A tyrosine on an exposed helix stands at the centre of this binding site, on an acylphosphatase from Methanosarcinales. All structures and binding effects described here were computed, and none is an experimental finding.

Target sequence: MKTVQIIVTGRVQGVGFRYFTVRCANDLGLCGWVRNLPDGSVETAIQGQGEKIEEMIRLLKQGPGAANVSGLEIKEIESGSEELSGFAMRF

Starting minibinder, 81 residues: SPEEDARYIQYDGVADILEVAASELAELLREHPGSPRLIELQRSLERRAPDLNRRLLRGADVDEARAEAEQLRREVIEAAQ

The two are predicted to dock like this:
Amino acid sequence: MKTVQIIVTGRVQGVGFRYFTVRCANDLGLCGWVRNLPDGSVETAIQGQGEKIEEMIRLLKQGPGAANVSGLEIKEIESGSEELSGFAMRF
Amino acid sequence: SPEEDARYIQYDGVADILEVAASELAELLREHPGSPRLIELQRSLERRAPDLNRRLLRGADVDEARAEAEQLRREVIEAAQ
Repeated sequence: MKTVQIIVTGRVQGVGFRYFTVRCANDLGLCGWVRNLPDGSVETAIQGQGEKIEEMIRLLKQGPGAANVSGLEIKEIESGSEELSGFAMRF
Repeated sequence: SPEEDARYIQYDGVADILEVAASELAELLREHPGSPRLIELQRSLERRAPDLNRRLLRGADVDEARAEAEQLRREVIEAAQ
């Protein structure tokens, strides 16, 4: 079990990125959340098996067809402080 | 696929409405932190928004989902009065 925080930059808001993220995380059995940030980026926290997290990262680099992902900033977080249940949007 | 991409864009519009509703409610709760009406509404939104998003991903009609999100926002606005 590991937790990763990712900041996704580029043309990533208004293009369905949050729903793409929820869909992919559910398909991979990952827990966490996703939200839009005021600066135009998308922030997500992803918790689960390392192999599934790596696949999720590959999917996020691609994004939905309307997105243009210019960068991902990835930070591993100690998961013992919070266990996440399900995967949903945060506001 | 182009069709799936177009749906996700429409879905993102629904998420925007939910985001506005959540932000407005958070402001009301900062102003009235002990209000049972606002606390109940917050719990309702925390249940209904993820459920709506799940239904969209399972093929629910986007126009109906948008109307439901708009109704949620109207409930928040009415609670401010």

That tyrosine, target Y19, was surrounded by Y8, Y11 and A15 from the binder's first helix and N53, L56 and L57 from its second. Nearby, binder D12 hydrogen-bonded to the backbone of the target's G14–V15–G16 loop and joined binder D16 and E19 in salt bridges to target R18. At one end of the interface, binder E4 paired with target R23 and binder D5 met target G65. At the other, binder L18, E19 and A22 lay against target F91.

## Trial 1: Around the tyrosine

At a glance, the prediction for Y11->V, A15->W, L56->Y and L57->I was much weaker binding. All four original side chains had touched target Y19. The variant could not be placed reliably, so its contacts were unknown. Reshaping so much of the tyrosine's pocket may have spoiled the fit, but no single substitution could be blamed.

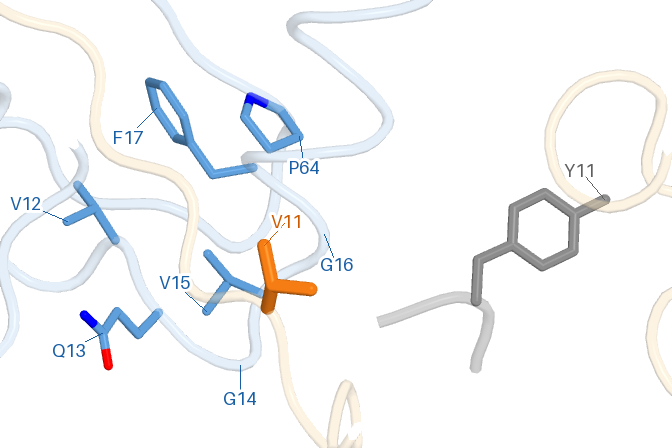
Y11->V laid onto the earlier design's pose, with the old side chain gray, the new one orange, and target residues V12 through F17 and P64 blue. Dashes in these pictures mark polar contacts in a single prediction; only those that persist from model to model count as bonds in the text.

## Trial 2: Position 41

With L41->V made, the binder was predicted to bind about equally well. Neither leucine nor the smaller valine kept contact with the target from this part of helix 2, which probably explains the indifference. The starting design remained the running best.

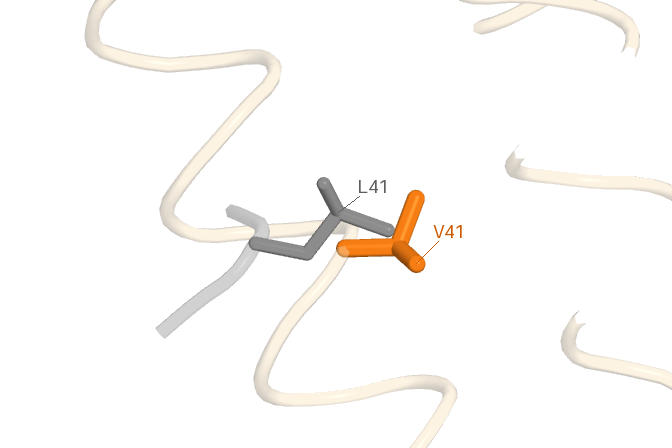
L41->V, with no target residue close enough to be drawn.

## Trial 3: Positions 5, 13, 37 and 41

Together, D5->N, G13->A, R37->E and L41->V were expected to leave binding about as it was. Binder N5 rested on target G65 and hydrogen-bonded to its backbone just as aspartate had, suggesting that this contact did not require a charge. The other positions made no lasting contact before or after, and nothing was carried forward.

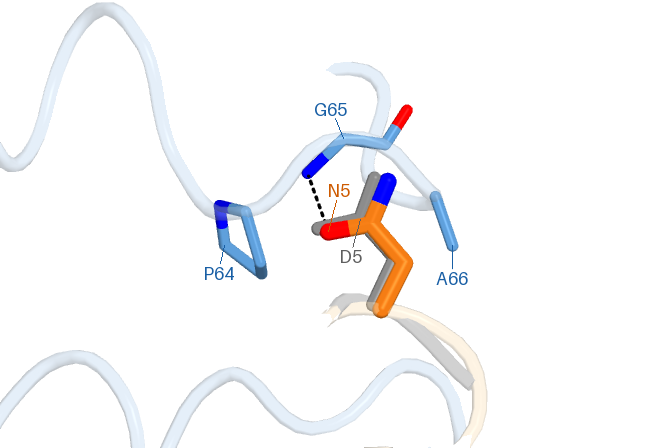
D5->N beside target P64, G65 and A66.

## Trial 4: Along helix 1

What I9->F, D12->N, E19->K and A22->G did was sharply reduce predicted binding. Binder I9 had touched target V15, and binder A22 target F91, while the two acids had paired with target R18. No dependable pose emerged. Neutralizing one acid and reversing the other's charge beside an arginine was a plausible cause, though neither change was isolated.

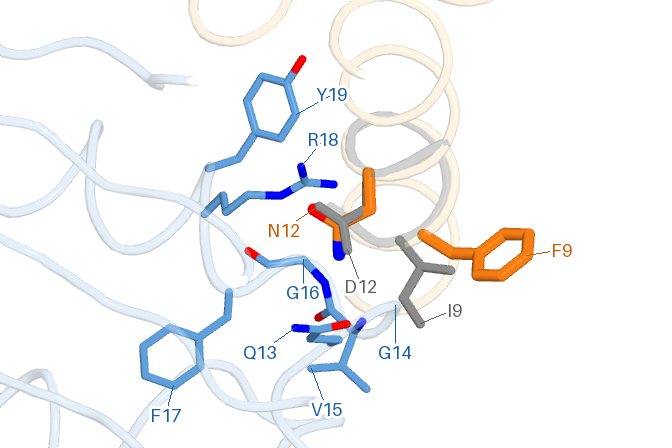
D12->N and I9->F laid onto the earlier design's pose, near target Q13 through Y19.

## Trial 5: Position 23

Put simply, S23->H made the modelled binder stick more tightly. Serine, late in helix 1, had no persistent target contact, whereas the longer histidine just grazed target F91. An imidazole offers both a flat face and hydrogen-bonding groups, but so faint a contact did not fully explain the gain. H23 joined the running best.

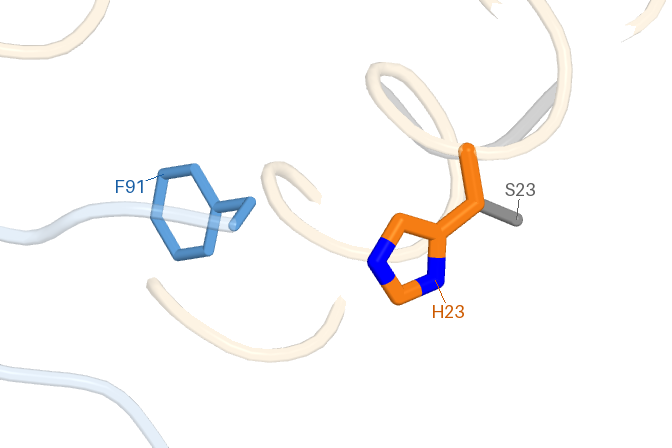
S23->H beside target F91.

## Trial 6: Positions 5, 15, 16 and 53

The variant with D5->V, A15->Y, D16->I and N53->I was predicted to bind far less avidly than the running best. Binder D5, D16 and N53 had made polar contacts with target G65, R18 and Y19, respectively, which hydrocarbon side chains cannot reproduce. Binder A15 had nestled against target Y19 and M89, where tyrosine might not fit. Without a trustworthy pose, these possibilities could not be separated.

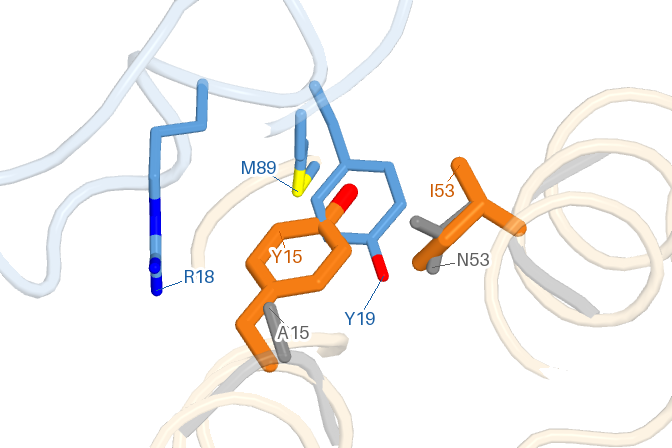
A15->Y and N53->I laid onto the earlier design's pose, with target R18, Y19 and M89.

## Trial 7: Leucine at position 8

In brief, Y8->L seemed to help binding in the prediction. The binder's tyrosine, in helix 1, had lain against target G16, Y19 and F20 and hydrogen-bonded to target R23. Leucine only brushed these residues, while binder D5 gained packing against target G65. A smaller nonpolar side chain may have let the helix settle more comfortably, even at the price of a hydrogen bond. L8 was carried forward with H23.

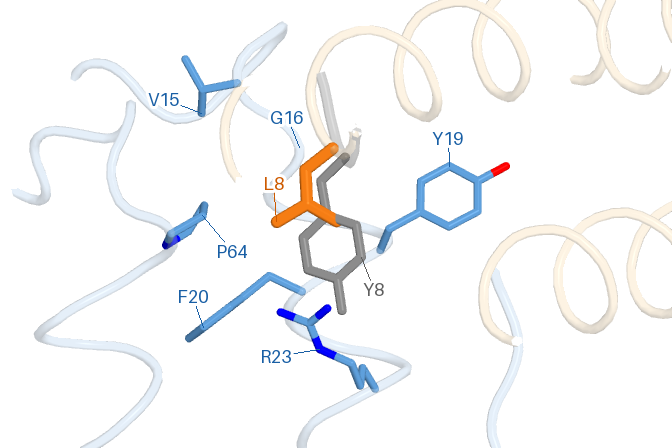
Y8->L among target V15, G16, Y19, F20, R23 and P64.

## Trial 8: Positions 15, 18, 53 and 57

Once A15->V, L18->K, N53->I and L57->E were made, the binder was predicted to bind far worse. Binder L18 had touched target F91, and binder L57 target Y19 and V22, so charges were introduced opposite largely nonpolar surfaces. The branched replacements at binder positions 15 and 53 might also have crowded target Y19. Both ideas remained guesses, because the bound arrangement was uncertain.

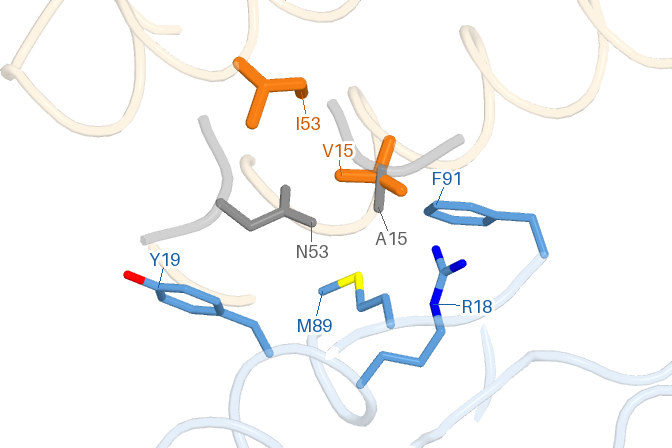
A15->V and N53->I with target R18, Y19, M89 and F91.

## Trial 9: Positions 11, 20, 53 and 64

The combination of Y11->D, V20->A, N53->L and E64->P was expected to improve binding. Binder N53 had contacted only target Y19. Leucine kept that packing, hydrogen-bonded to the tyrosine through its own backbone, and also reached target M89 and F91. Binder D11 still leaned on target Y19, while binder positions 20 and 64 stayed off the interface.

Elsewhere, binder L8 settled against target Y19 and binder L57 against target R23. The salt bridge from binder E4 was lost, as was packing of binder D12 on target G14 and binder A15 on target Y19. The wider nonpolar contact of L53 was an appealing explanation, but it was never tested alone. All four substitutions entered the running best.

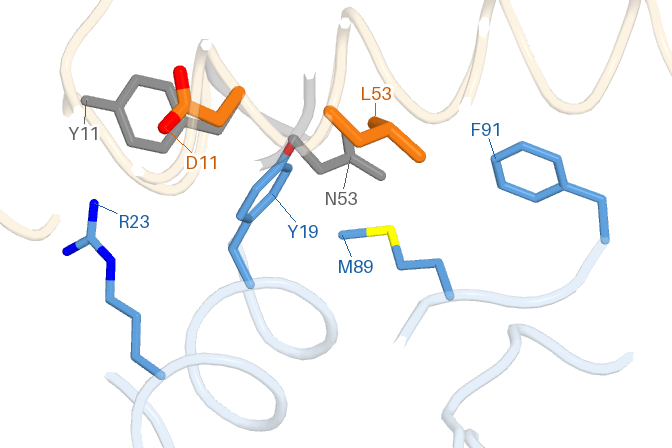
N53->L and Y11->D with target Y19, R23, M89 and F91.

## Trial 10: Positions 11, 23, 50 and 53

What D11->Y, H23->S, P50->D and L53->P did, basically, was cut predicted binding severely. Binder H23 had by now formed a hydrogen bond to the backbone of target F91, which serine lost. Binder P53 kept target Y19 and M89 but also let go of F91. Binder Y11 still touched target Y19, and binder D50 scarcely reached target A88.

Binder A15 and A49 picked up contact with target F91, and binder E4 regained its salt bridge, without rescuing the design. Proline lacks the backbone NH that a helix uses, so it may also have strained helix 2.

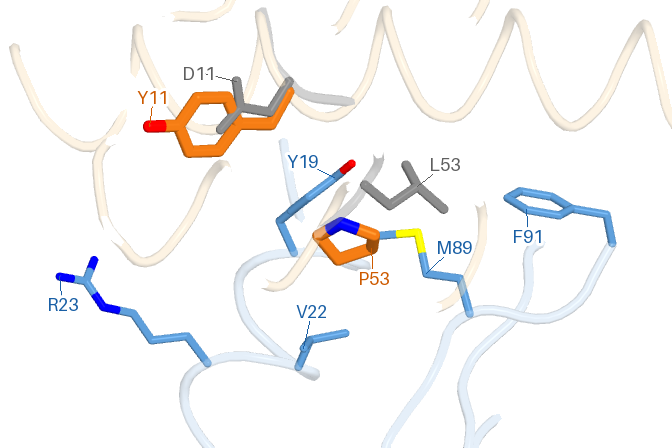
L53->P and D11->Y with target Y19, V22, R23, M89 and F91.

## Trial 11: Position 56

In plain terms, L56->E made the binder stick far less tightly in the model. Leucine had packed against target Y19 from helix 2, and glutamate kept that contact and added a hydrogen bond. However, binder D5 lost its hold on target G65, and binder L8 left target Y19 as binder A15 returned to it. Partly burying a carboxylate strips away its water, which probably cost more than the new bond repaid.

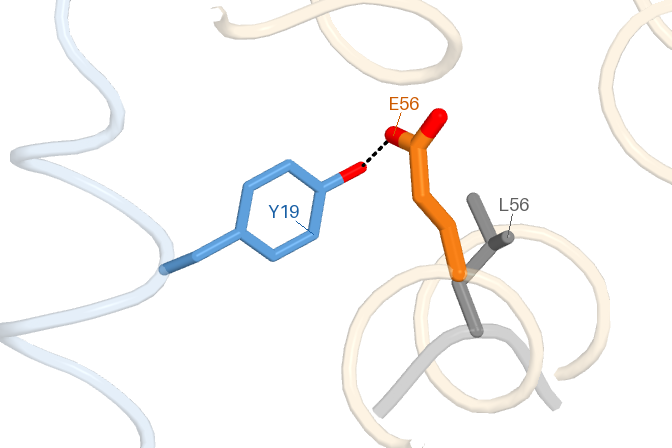
L56->E beside target Y19.

## Trial 12: Phenylalanine at position 8

The L8->F variant was expected to bind much less avidly than the running best. Phenylalanine retained leucine's contacts with target Y19, F20 and R23 and added target G16. Yet binder D12, though it gained packing against target R18, lost its hydrogen bonds to the target's G14–G16 backbone. The ring may have wedged the helix away from that loop, consistent with leucine's earlier advantage over tyrosine, although tyrosine had allowed those bonds.

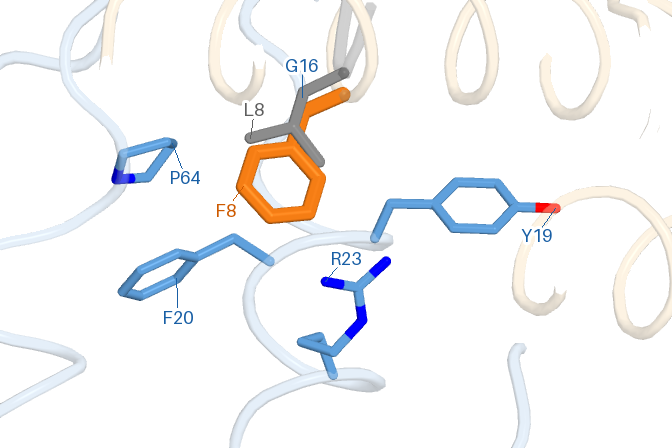
L8->F among target G16, Y19, F20, R23 and P64.

## Trial 13: Positions 5, 11, 12 and 15

On a quick reading, D5->L, D11->I, D12->H and A15->W seemed to hurt predicted binding badly. No reliable complex was obtained. Histidine would be a poor stand-in for binder D12, whose compact carboxylate had engaged both the target loop and target R18. Leucine could not supply the side-chain bond to target G65, and tryptophan might have crowded target M89. Each substitution's share was unknown.

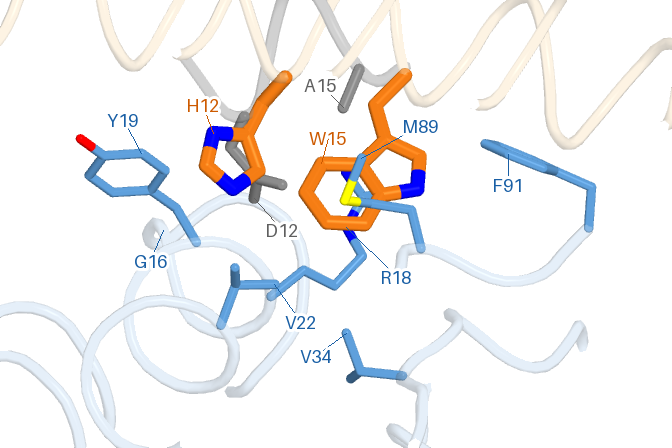
D12->H and A15->W with target G16, R18, Y19, M89 and F91.

## Trial 14: Position 9

With I9->S in place, the binder was predicted to bind worse. Isoleucine had rested on target V15 from helix 1, whereas serine only skimmed the loop. Binder D12, a helical turn away, also lost its hydrogen bonds to target G14 and V15. The nonpolar contact probably helped keep those polar partners aligned.

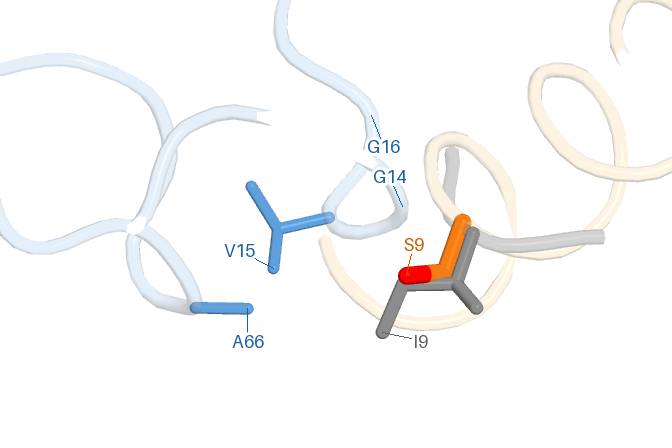
I9->S near target G14, V15, G16 and A66.

## Trial 15: Position 18

L18->N was expected to weaken binding. Asparagine still touched target F91 from helix 1, but an amide is probably a poorer partner than leucine for a phenyl ring. Binder D12 also lost its hydrogen bond to target V15, a distant change that the local contacts did not explain.

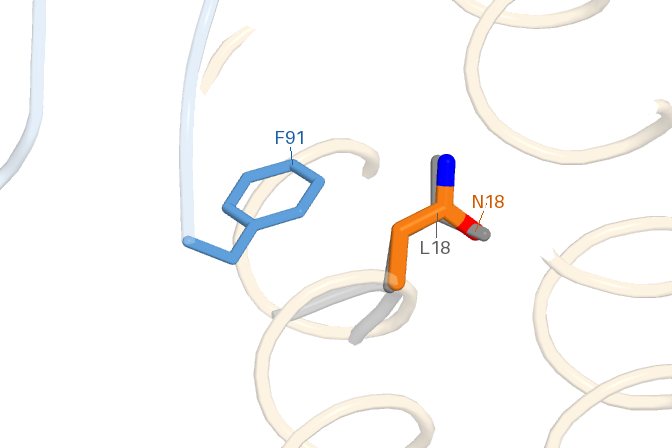
L18->N beside target F91.

## Trial 16: Glutamate at position 8

What L8->E did, in essence, was greatly reduce computed binding. Glutamate formed a salt bridge with target R23 but gave up leucine's packing against target Y19 and F20. Hydrogen bonds from binder D12 to target V15 and from the backbone of binder L53 to target Y19 also disappeared. A charge pair apparently could not replace a well-fitted nonpolar side chain on this aromatic patch.

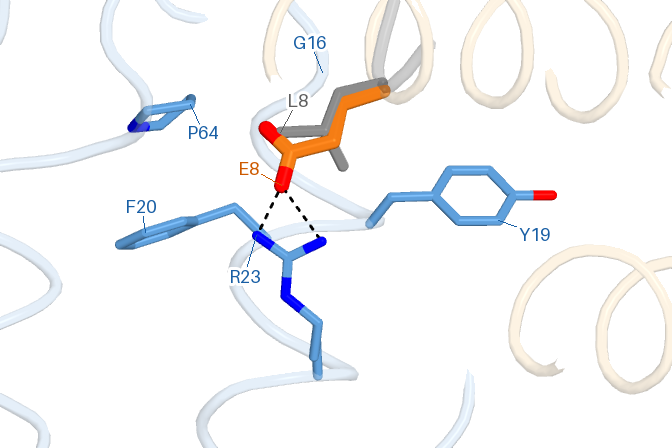
L8->E among target G16, Y19, F20, R23 and P64.

## The final design

The best design overall came from trial 9 and carried Y8->L, Y11->D, V20->A, S23->H, N53->L and E64->P. It was predicted to bind far better than the start, with a confidently modelled interface.

Final sequence: SPEEDARLIQDDGVADILEAAAHELAELLREHPGSPRLIELQRSLERRAPDLLRRLLRGADVDPARAEAEQLRREVIEAAQ

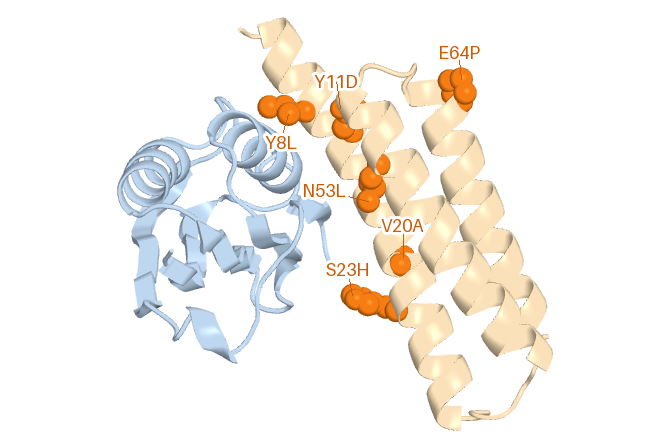
The whole final complex, with the target pale blue, the binder pale orange, and side chains that differ from the start as orange spheres.

The predictions favored a largely nonpolar collar around target Y19, formed by leucines at binder positions 8, 53, 56 and 57. The evidence was most direct at position 8, where leucine beat both aromatic residues and glutamate, and at 56, where it beat glutamate. Binder D11 and L53 were supported only as part of a group.

Beside that collar, the favored design anchored binder D12 on the target's G14–G16 backbone, with nonpolar binder I9 alongside. Acids at binder positions 12, 16 and 19 faced target R18, and a hydrogen-bonding side chain at position 5 met target G65. Target F91 was best served by leucine at binder position 18 and histidine at 23.

The predictions argued against rings at binder position 8, acids at 8 or 56, and small polar residues at 9 or 18. Less certainly, since the changes came in groups, they disfavored enlarging binder A15, replacing binder D12 or putting proline at 53. Above all, they discouraged adding a hydrogen bond or salt bridge at the expense of nonpolar packing around target Y19.